Student: The target is a DUF86 domain-containing protein from Bacillota: MSKIEWEVLQEKLAALLQYYKELKTLEGITWEEYSQNYLYKRAVERLIQLMVEVATDINNMLLKSLGKGPTPDYFSSFVELAEAGVIPMDFALEIAPSTGLRNVIVHEYQKLDDRIVYASIKKTLTYYFRYLQLITDYVNSLK

The starting design is a 64-residue minibinder: MDLVNITPEQMEELYAQYLRRIGEEGGDEEEAERTVERAKEYYRRHLETGDLRFLGRALALLFQ

Structure prediction before any mutation:
Amino acid sequence: MSKIEWEVLQEKLAALLQYYKELKTLEGITWEEYSQNYLYKRAVERLIQLMVEVATDINNMLLKSLGKGPTPDYFSSFVELAEAGVIPMDFALEIAPSTGLRNVIVHEYQKLDDRIVYASIKKTLTYYFRYLQLITDYVNSLK
Amino acid sequence: MDLVNITPEQMEELYAQYLRRIGEEGGDEEEAERTVERAKEYYRRHLETGDLRFLGRALALLFQ
Repeated sequence: MSKIEWEVLQEKLAALLQYYKELKTLEGITWEEYSQNYLYKRAVERLIQLMVEVATDINNMLLKSLGKGPTPDYFSSFVELAEAGVIPMDFALEIAPSTGLRNVIVHEYQKLDDRIVYASIKKTLTYYFRYLQLITDYVNSLK
Repeated sequence: MDLVNITPEQMEELYAQYLRRIGEEGGDEEEAERTVERAKEYYRRHLETGDLRFLGRALALLFQ
């Protein structure tokens, strides 16, 4: 991976960490607070979208550096990253379903269920924090 | 849905969902059926070996 590509990768990791921190500030809100405040809804929806999208960018950058082609969709990017040995497959199968929620947010917004989005906050934080750890460990192992 | 512990009954639902989606999108239904058969073969291998890589392959085919 070129020096410029490594710099872009570091920028994406930093962005993902920033989105994680922003979502973390909302972890403690109640369903009542969430359901009555459209600003919380928009923030959570957008943060989930951004986190999934930037993680997929990272996945495809790492796969490219390993001589693999781009994946056809967001879900496959996690599975192929695990096939390459970068993350465990059990973890890939735990985090990859977040791509389905991102797809509803972006493409089927009228069908979006606020209770599902609210319920996903804690799982999203858990999975993307572990994702950051695993990717950071992998990147460090290449040095 | 807990994909790591997905049951055969849940997989049947995913095969059906995949075929409906491809049909709704106007895709190649014969190719979609071949894709489902490949996913079934991977899922069978997963059940026989306990190897999650086969499960990952099956699910990646169905969620693309």

Where do they meet?

Tutor: On a mostly helical target surface, where hydrophobic Phe75, Val79, Met89, Leu93 and Pro97 lie among acidic Asp73, Glu80, Glu83 and Asp90. The binder uses its third helix and its N-terminal loop. Every structure and outcome here is a computer prediction, not a measurement.

Student: How would you categorise lysine in place of the binder's Leu52?

Tutor: Affinity-enhancing, by prediction, so this becomes the best design so far. In the third helix, leucine rests against the target's Met89 and Asp90. Lysine keeps both contacts and adds a salt bridge to Asp90, probably suiting a spot that is part greasy, part charged.

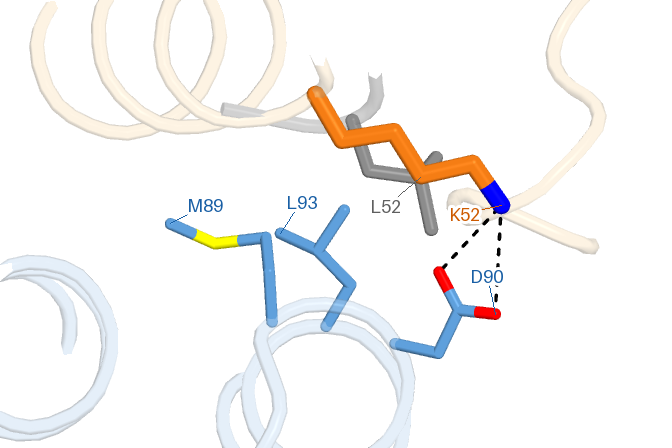
Lysine (orange) in place of Leu52 (gray), with the target's Met89, Asp90 and Leu93 in blue. These views use one predicted model apiece and draw its polar contacts as dashes; some don't hold up in repeat predictions, and the text doesn't count them.

Student: Would you expect leucine in place of Ala60, further along that helix, to help?

Tutor: No, it should hinder engagement greatly. Alanine sits against the target's Ser76, while leucine leaves no reliable pose. The extra bulk may be awkward in this particular design.

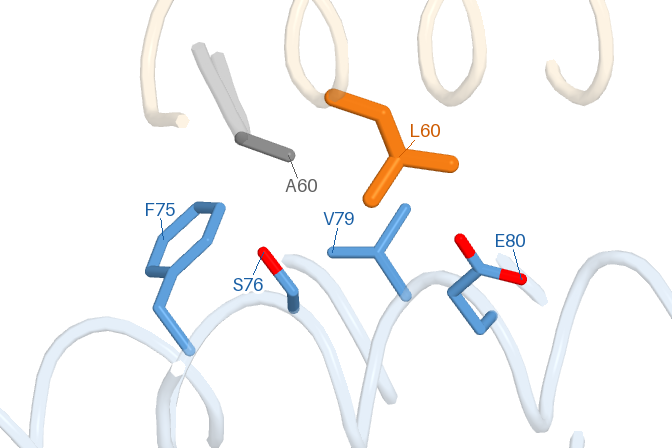
Leucine in place of Ala60, with target Phe75, Ser76, Val79 and Glu80.

Student: With phenylalanine in place of Lys52, does the variant bind more tightly?

Tutor: No, far less tightly, the model suggests, and its placement is uncertain. The ring cannot pair with the target's Asp90. Leucine held a pose without charge, though, so shape may matter too.

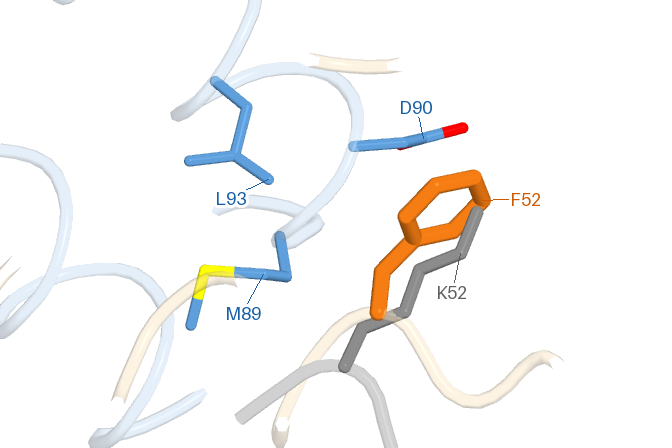
Phenylalanine in place of Lys52, with target Met89, Asp90 and Leu93.

Student: What happens to affinity with alanine in place of both Gly56 and Arg57?

Tutor: Predicted affinity falls sharply, with no dependable pose. Gly56 only grazes the target's Val79, Met89 and Leu93, while Arg57 forms a salt bridge with its Glu83. Either the added methyl group or the lost charge could be responsible.

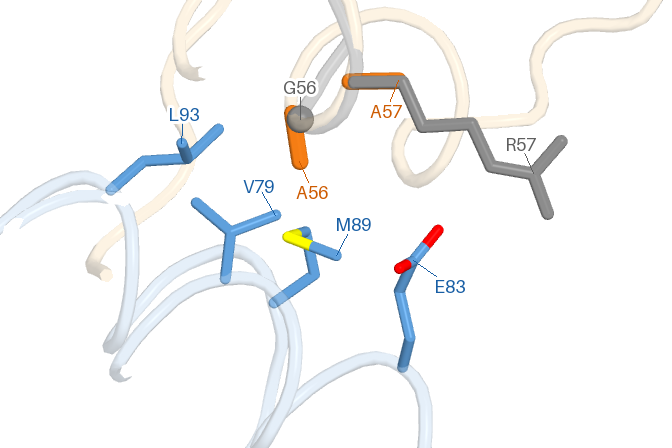
Alanine in place of Gly56 and Arg57, overlaid on the earlier pose, with target Val79, Glu83, Met89 and Leu93.

Student: Do asparagine in place of Val4 and histidine in place of Phe63 disrupt association?

Tutor: No, association is predicted to improve, and both are carried forward. In the loop, valine touches the target's Asp90; asparagine also hydrogen-bonds to that residue's backbone and reaches Leu93. Histidine, near the third helix's end, keeps phenylalanine's contact with target Phe75. The new bond is a plausible cause, but the two replacements cannot be separated.

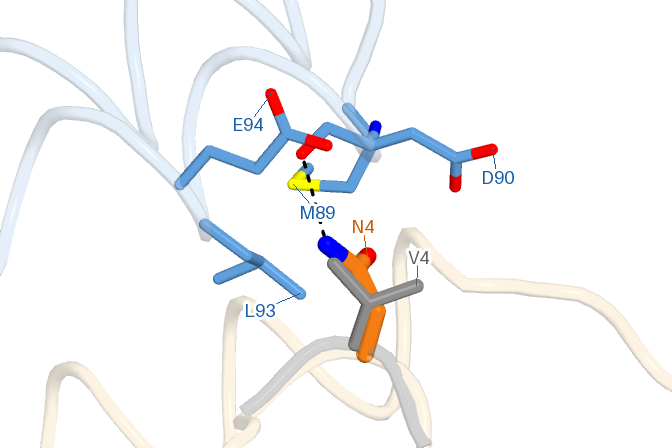
Asparagine in place of Val4, with target Met89, Asp90, Leu93 and Glu94.

Student: How would you class tyrosine in place of Leu59 with leucine in place of Ala60?

Tutor: About affinity-neutral in the model, so neither is kept. Tyrosine meets the target's Phe75 and Leu93, as leucine does. Ala60 now only brushes the surface, whereas Leu60 settles against target Ser76, Val79 and Glu80, and the binder's His63 gains a hydrogen bond to Asp73. More contact brings no clear benefit here.

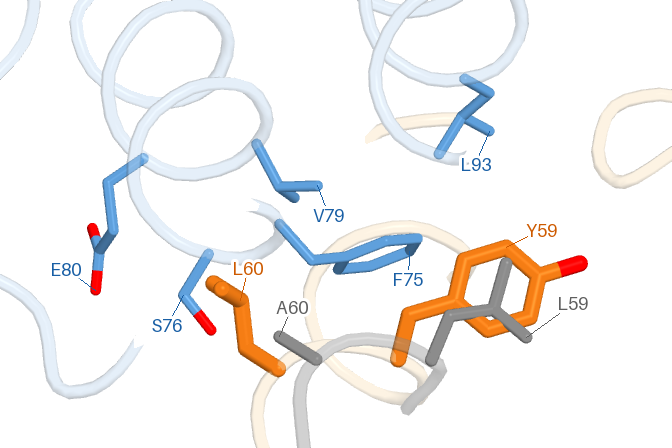
Tyrosine and leucine in place of Leu59 and Ala60, with target Phe75, Ser76, Val79, Glu80 and Leu93.

Student: Should alanine in place of Glu30, with leucine in place of Ala60, help engagement?

Tutor: No, it should hinder it. Position 30, in the second helix, has no lasting target contact either way. Leu60 makes the same contacts and His63 again bonds to Asp73, but the binder's Leu59 loses the target's Phe75, which may outweigh those gains.

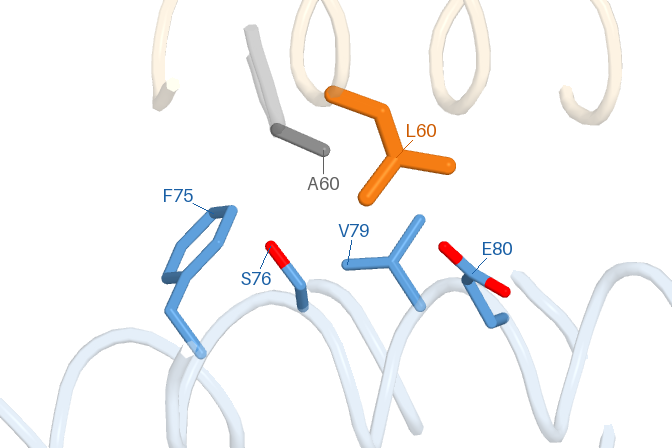
Leucine in place of Ala60, with target Phe75, Ser76, Val79 and Glu80.

Student: Is binding tighter with glutamate in place of Gln10 and leucine in place of Ala60?

Tutor: No, it is computed to be weaker. Position 10, in the first helix, stays clear of the target. Again Leu60 and His63 gain contacts while Leu59 parts from Phe75, hinting that the larger neighbour shifts it.

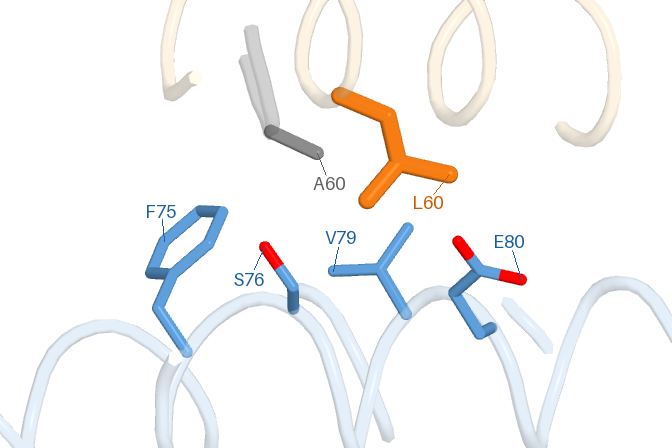
Leucine in place of Ala60, beside target Phe75, Ser76, Val79 and Glu80.

Student: What does tyrosine in place of Leu59 do alone?

Tutor: Predicted affinity falls. Both side chains lie against the target's Phe75 and Leu93, so the contacts do not explain why.

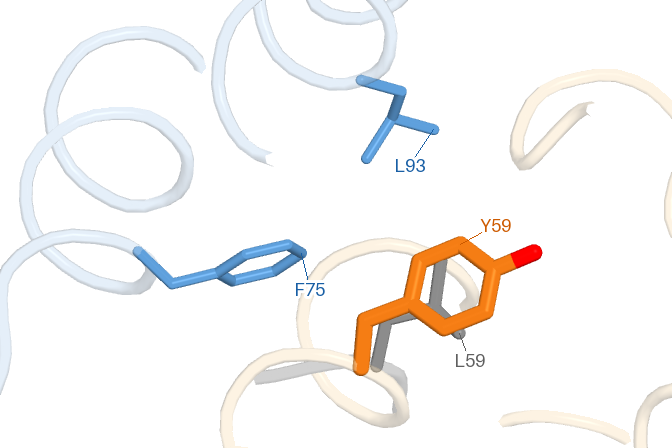
Tyrosine in place of Leu59, with target Phe75 and Leu93.

Student: Is association disrupted by leucine in place of Lys52, alanine in place of Gly56, phenylalanine in place of Leu59 and valine in place of Ala60?

Tutor: Yes, severely, according to the prediction. Ala56 presses on the target's Val79 and Met89, Val60 on Ser76 and Val79, and Phe59 keeps Phe75 and Leu93. But the salt bridge to Asp90 goes, and the binder's Arg57 stops nestling against Glu83. Added hydrophobic contact apparently fails to compensate, though no single replacement can be blamed.

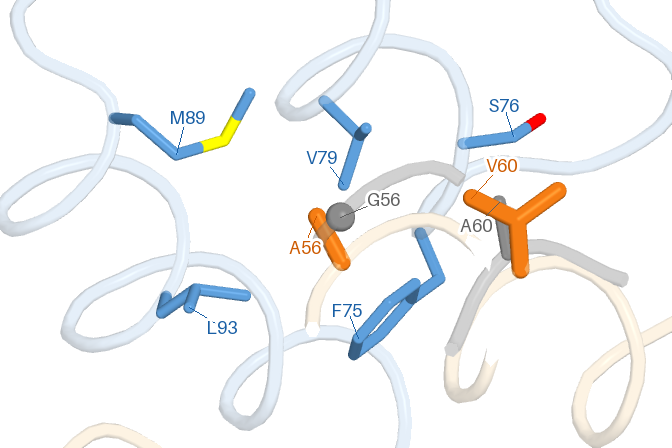
Alanine and valine in place of Gly56 and Ala60, with target Phe75, Ser76, Val79, Met89 and Leu93.

Student: How would you categorise aspartate in place of Asn4, phenylalanine in place of Lys52, lysine in place of Arg57 and tyrosine in place of Leu59?

Tutor: Strongly affinity-reducing in the model, with no trustworthy pose. Aspartate cannot donate asparagine's side-chain hydrogen bond and may be repelled by the target's Asp90. Lys57 keeps a charge for Glu83, but Phe52 and Tyr59 have each fared poorly alone, so there are several suspects.

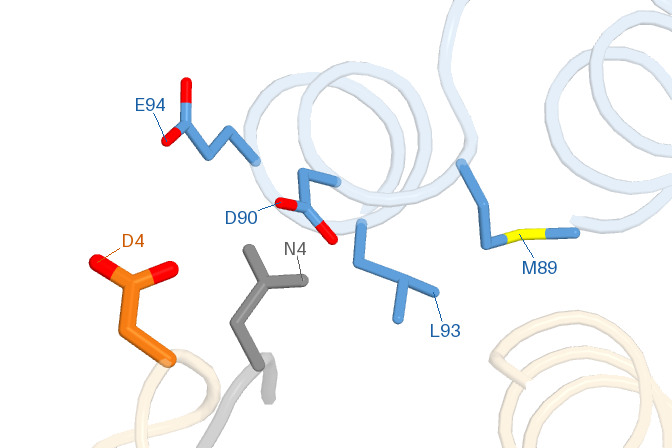
Aspartate in place of Asn4, overlaid on the earlier pose, with target Met89, Asp90, Leu93 and Glu94.

Student: Would you expect glutamine in place of Glu13, with leucine in place of Ala60, to help?

Tutor: No, it should hinder engagement. Position 13, in the first helix, makes no steady target contact. Leu60 reaches the target's Ser76, Val79 and Glu80 and His63 bonds to Asp73, but once more Leu59 loses Phe75.

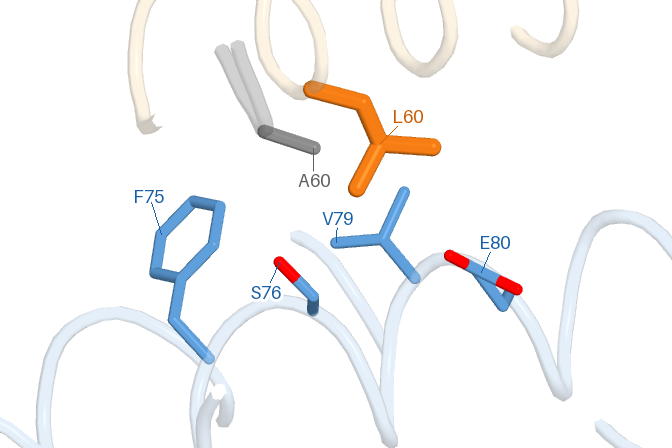
Leucine in place of Ala60, next to target Phe75, Ser76, Val79 and Glu80.

Student: Take glutamate in place of Gln10, asparagine in place of Tyr42, tyrosine in place of Leu59 and leucine in place of Ala60. Is binding tighter?

Tutor: Yes, it is predicted to be tighter, and all four join the best design so far. Leu60 and His63 make their extra contacts while Tyr59 holds the target's Phe75, although Arg57 loosens from Glu83. Yet Tyr59 with Leu60 was neutral before, and neither position 10 nor position 42, in the second helix, contacts the target. They may act indirectly; the contacts leave the gain unexplained.

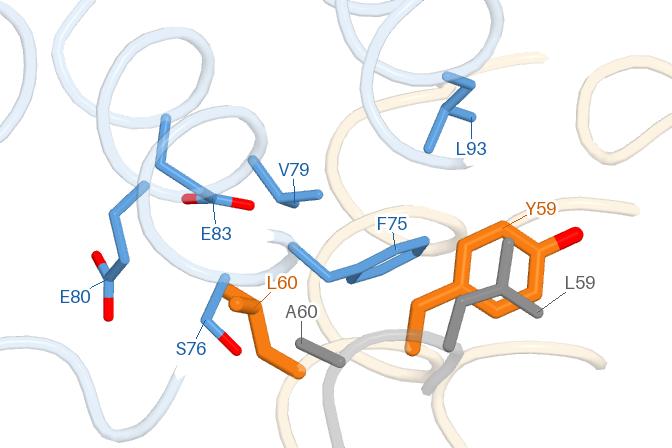
Tyrosine and leucine in place of Leu59 and Ala60, with target Phe75, Ser76, Val79, Glu80, Glu83 and Leu93.

Student: What happens to affinity with glycine in place of Asn4 and tryptophan in place of His63?

Tutor: Modelled affinity drops steeply, and no convincing pose emerges. Glycine lacks the side chain that bonds to the target's Asp90, and tryptophan may be too large where histidine meets Asp73 and Phe75. Either could be responsible.

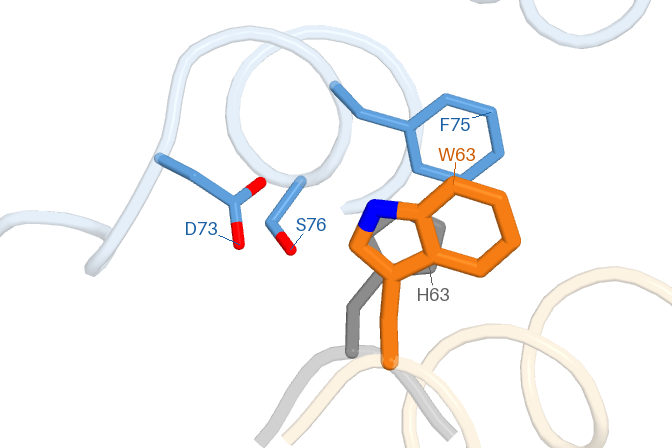
Tryptophan in place of His63, with target Asp73, Phe75 and Ser76.

Student: Does phenylalanine in place of Arg57 disrupt association?

Tutor: Yes, badly, in the prediction. Arginine only skims the target's Glu83 in this design, but with phenylalanine the binder adopts another pose, the ring lying against target Phe129, Leu132, Gln133 and Thr136. An exposed aromatic may favor a competing patch over the acidic edge.

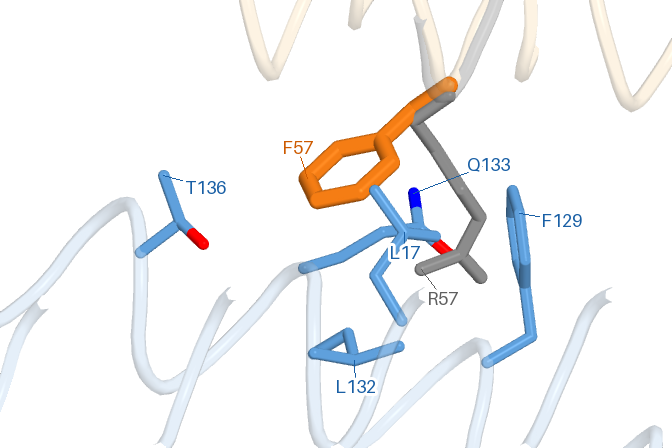
Phenylalanine in place of Arg57, the earlier binder overlaid on the variant's pose, with target Leu17, Phe129, Leu132, Gln133 and Thr136.

Student: How would you class histidine in place of Arg53, in the third helix?

Tutor: Affinity-enhancing, by prediction, and it is kept. Arginine forms a salt bridge with the target's Glu83. Histidine hydrogen-bonds to it instead and lies against both Glu83 and Met89, so a compact polar ring seems to serve both neighbours.

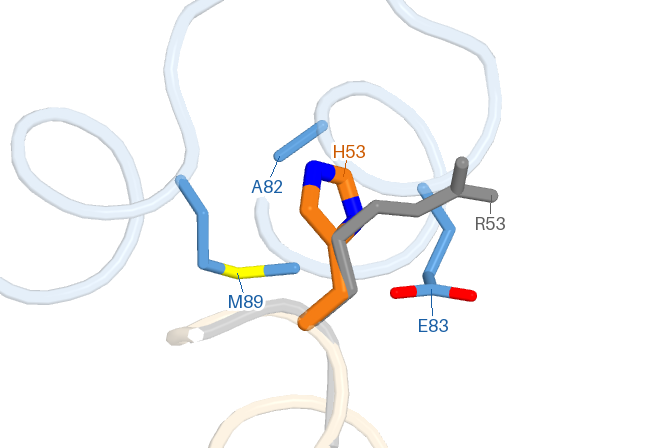
Histidine in place of Arg53, with target Ala82, Glu83 and Met89.

Student: Which design is best overall?

Tutor: That last variant, predicted to bind far better than the start, with a confidently modelled interface: MDLNNITPEEMEELYAQYLRRIGEEGGDEEEAERTVERAKENYRRHLETGDKHFLGRAYLLLHQ

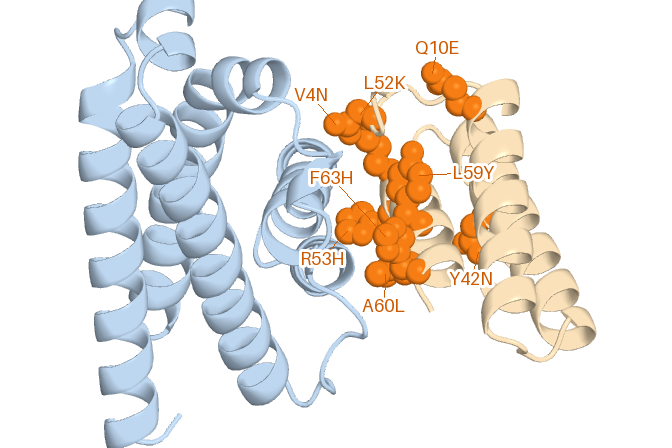
The final complex, target pale blue and binder pale orange, with side chains that differ from the start as orange spheres.

Student: So what does this target want from a binder?

Tutor: The predictions favor a hydrophobic centre with polar edges. The binder's Leu3, Leu55, Tyr59 and Leu60 cover the target's Phe75, Val79, Leu93 and Pro97, though Tyr59 and Leu60 only pay off together and alongside distant replacements. At the edges, they favor hydrogen-bonding side chains: Asn4 for the backbone of Asp90, His53 for Glu83 and His63 for Asp73. They also favor positive charge, with Arg57 pairing with Glu83 and Lys52 beside Met89 and Asp90, although the final model lacks that lysine's salt bridge.

They argue against phenylalanine at 52 or 57, and against enlarging 59 or 60 in isolation. Alanine at 56, aspartate or glycine at 4 and tryptophan at 63 also look risky, but each appears only in combination with other replacements.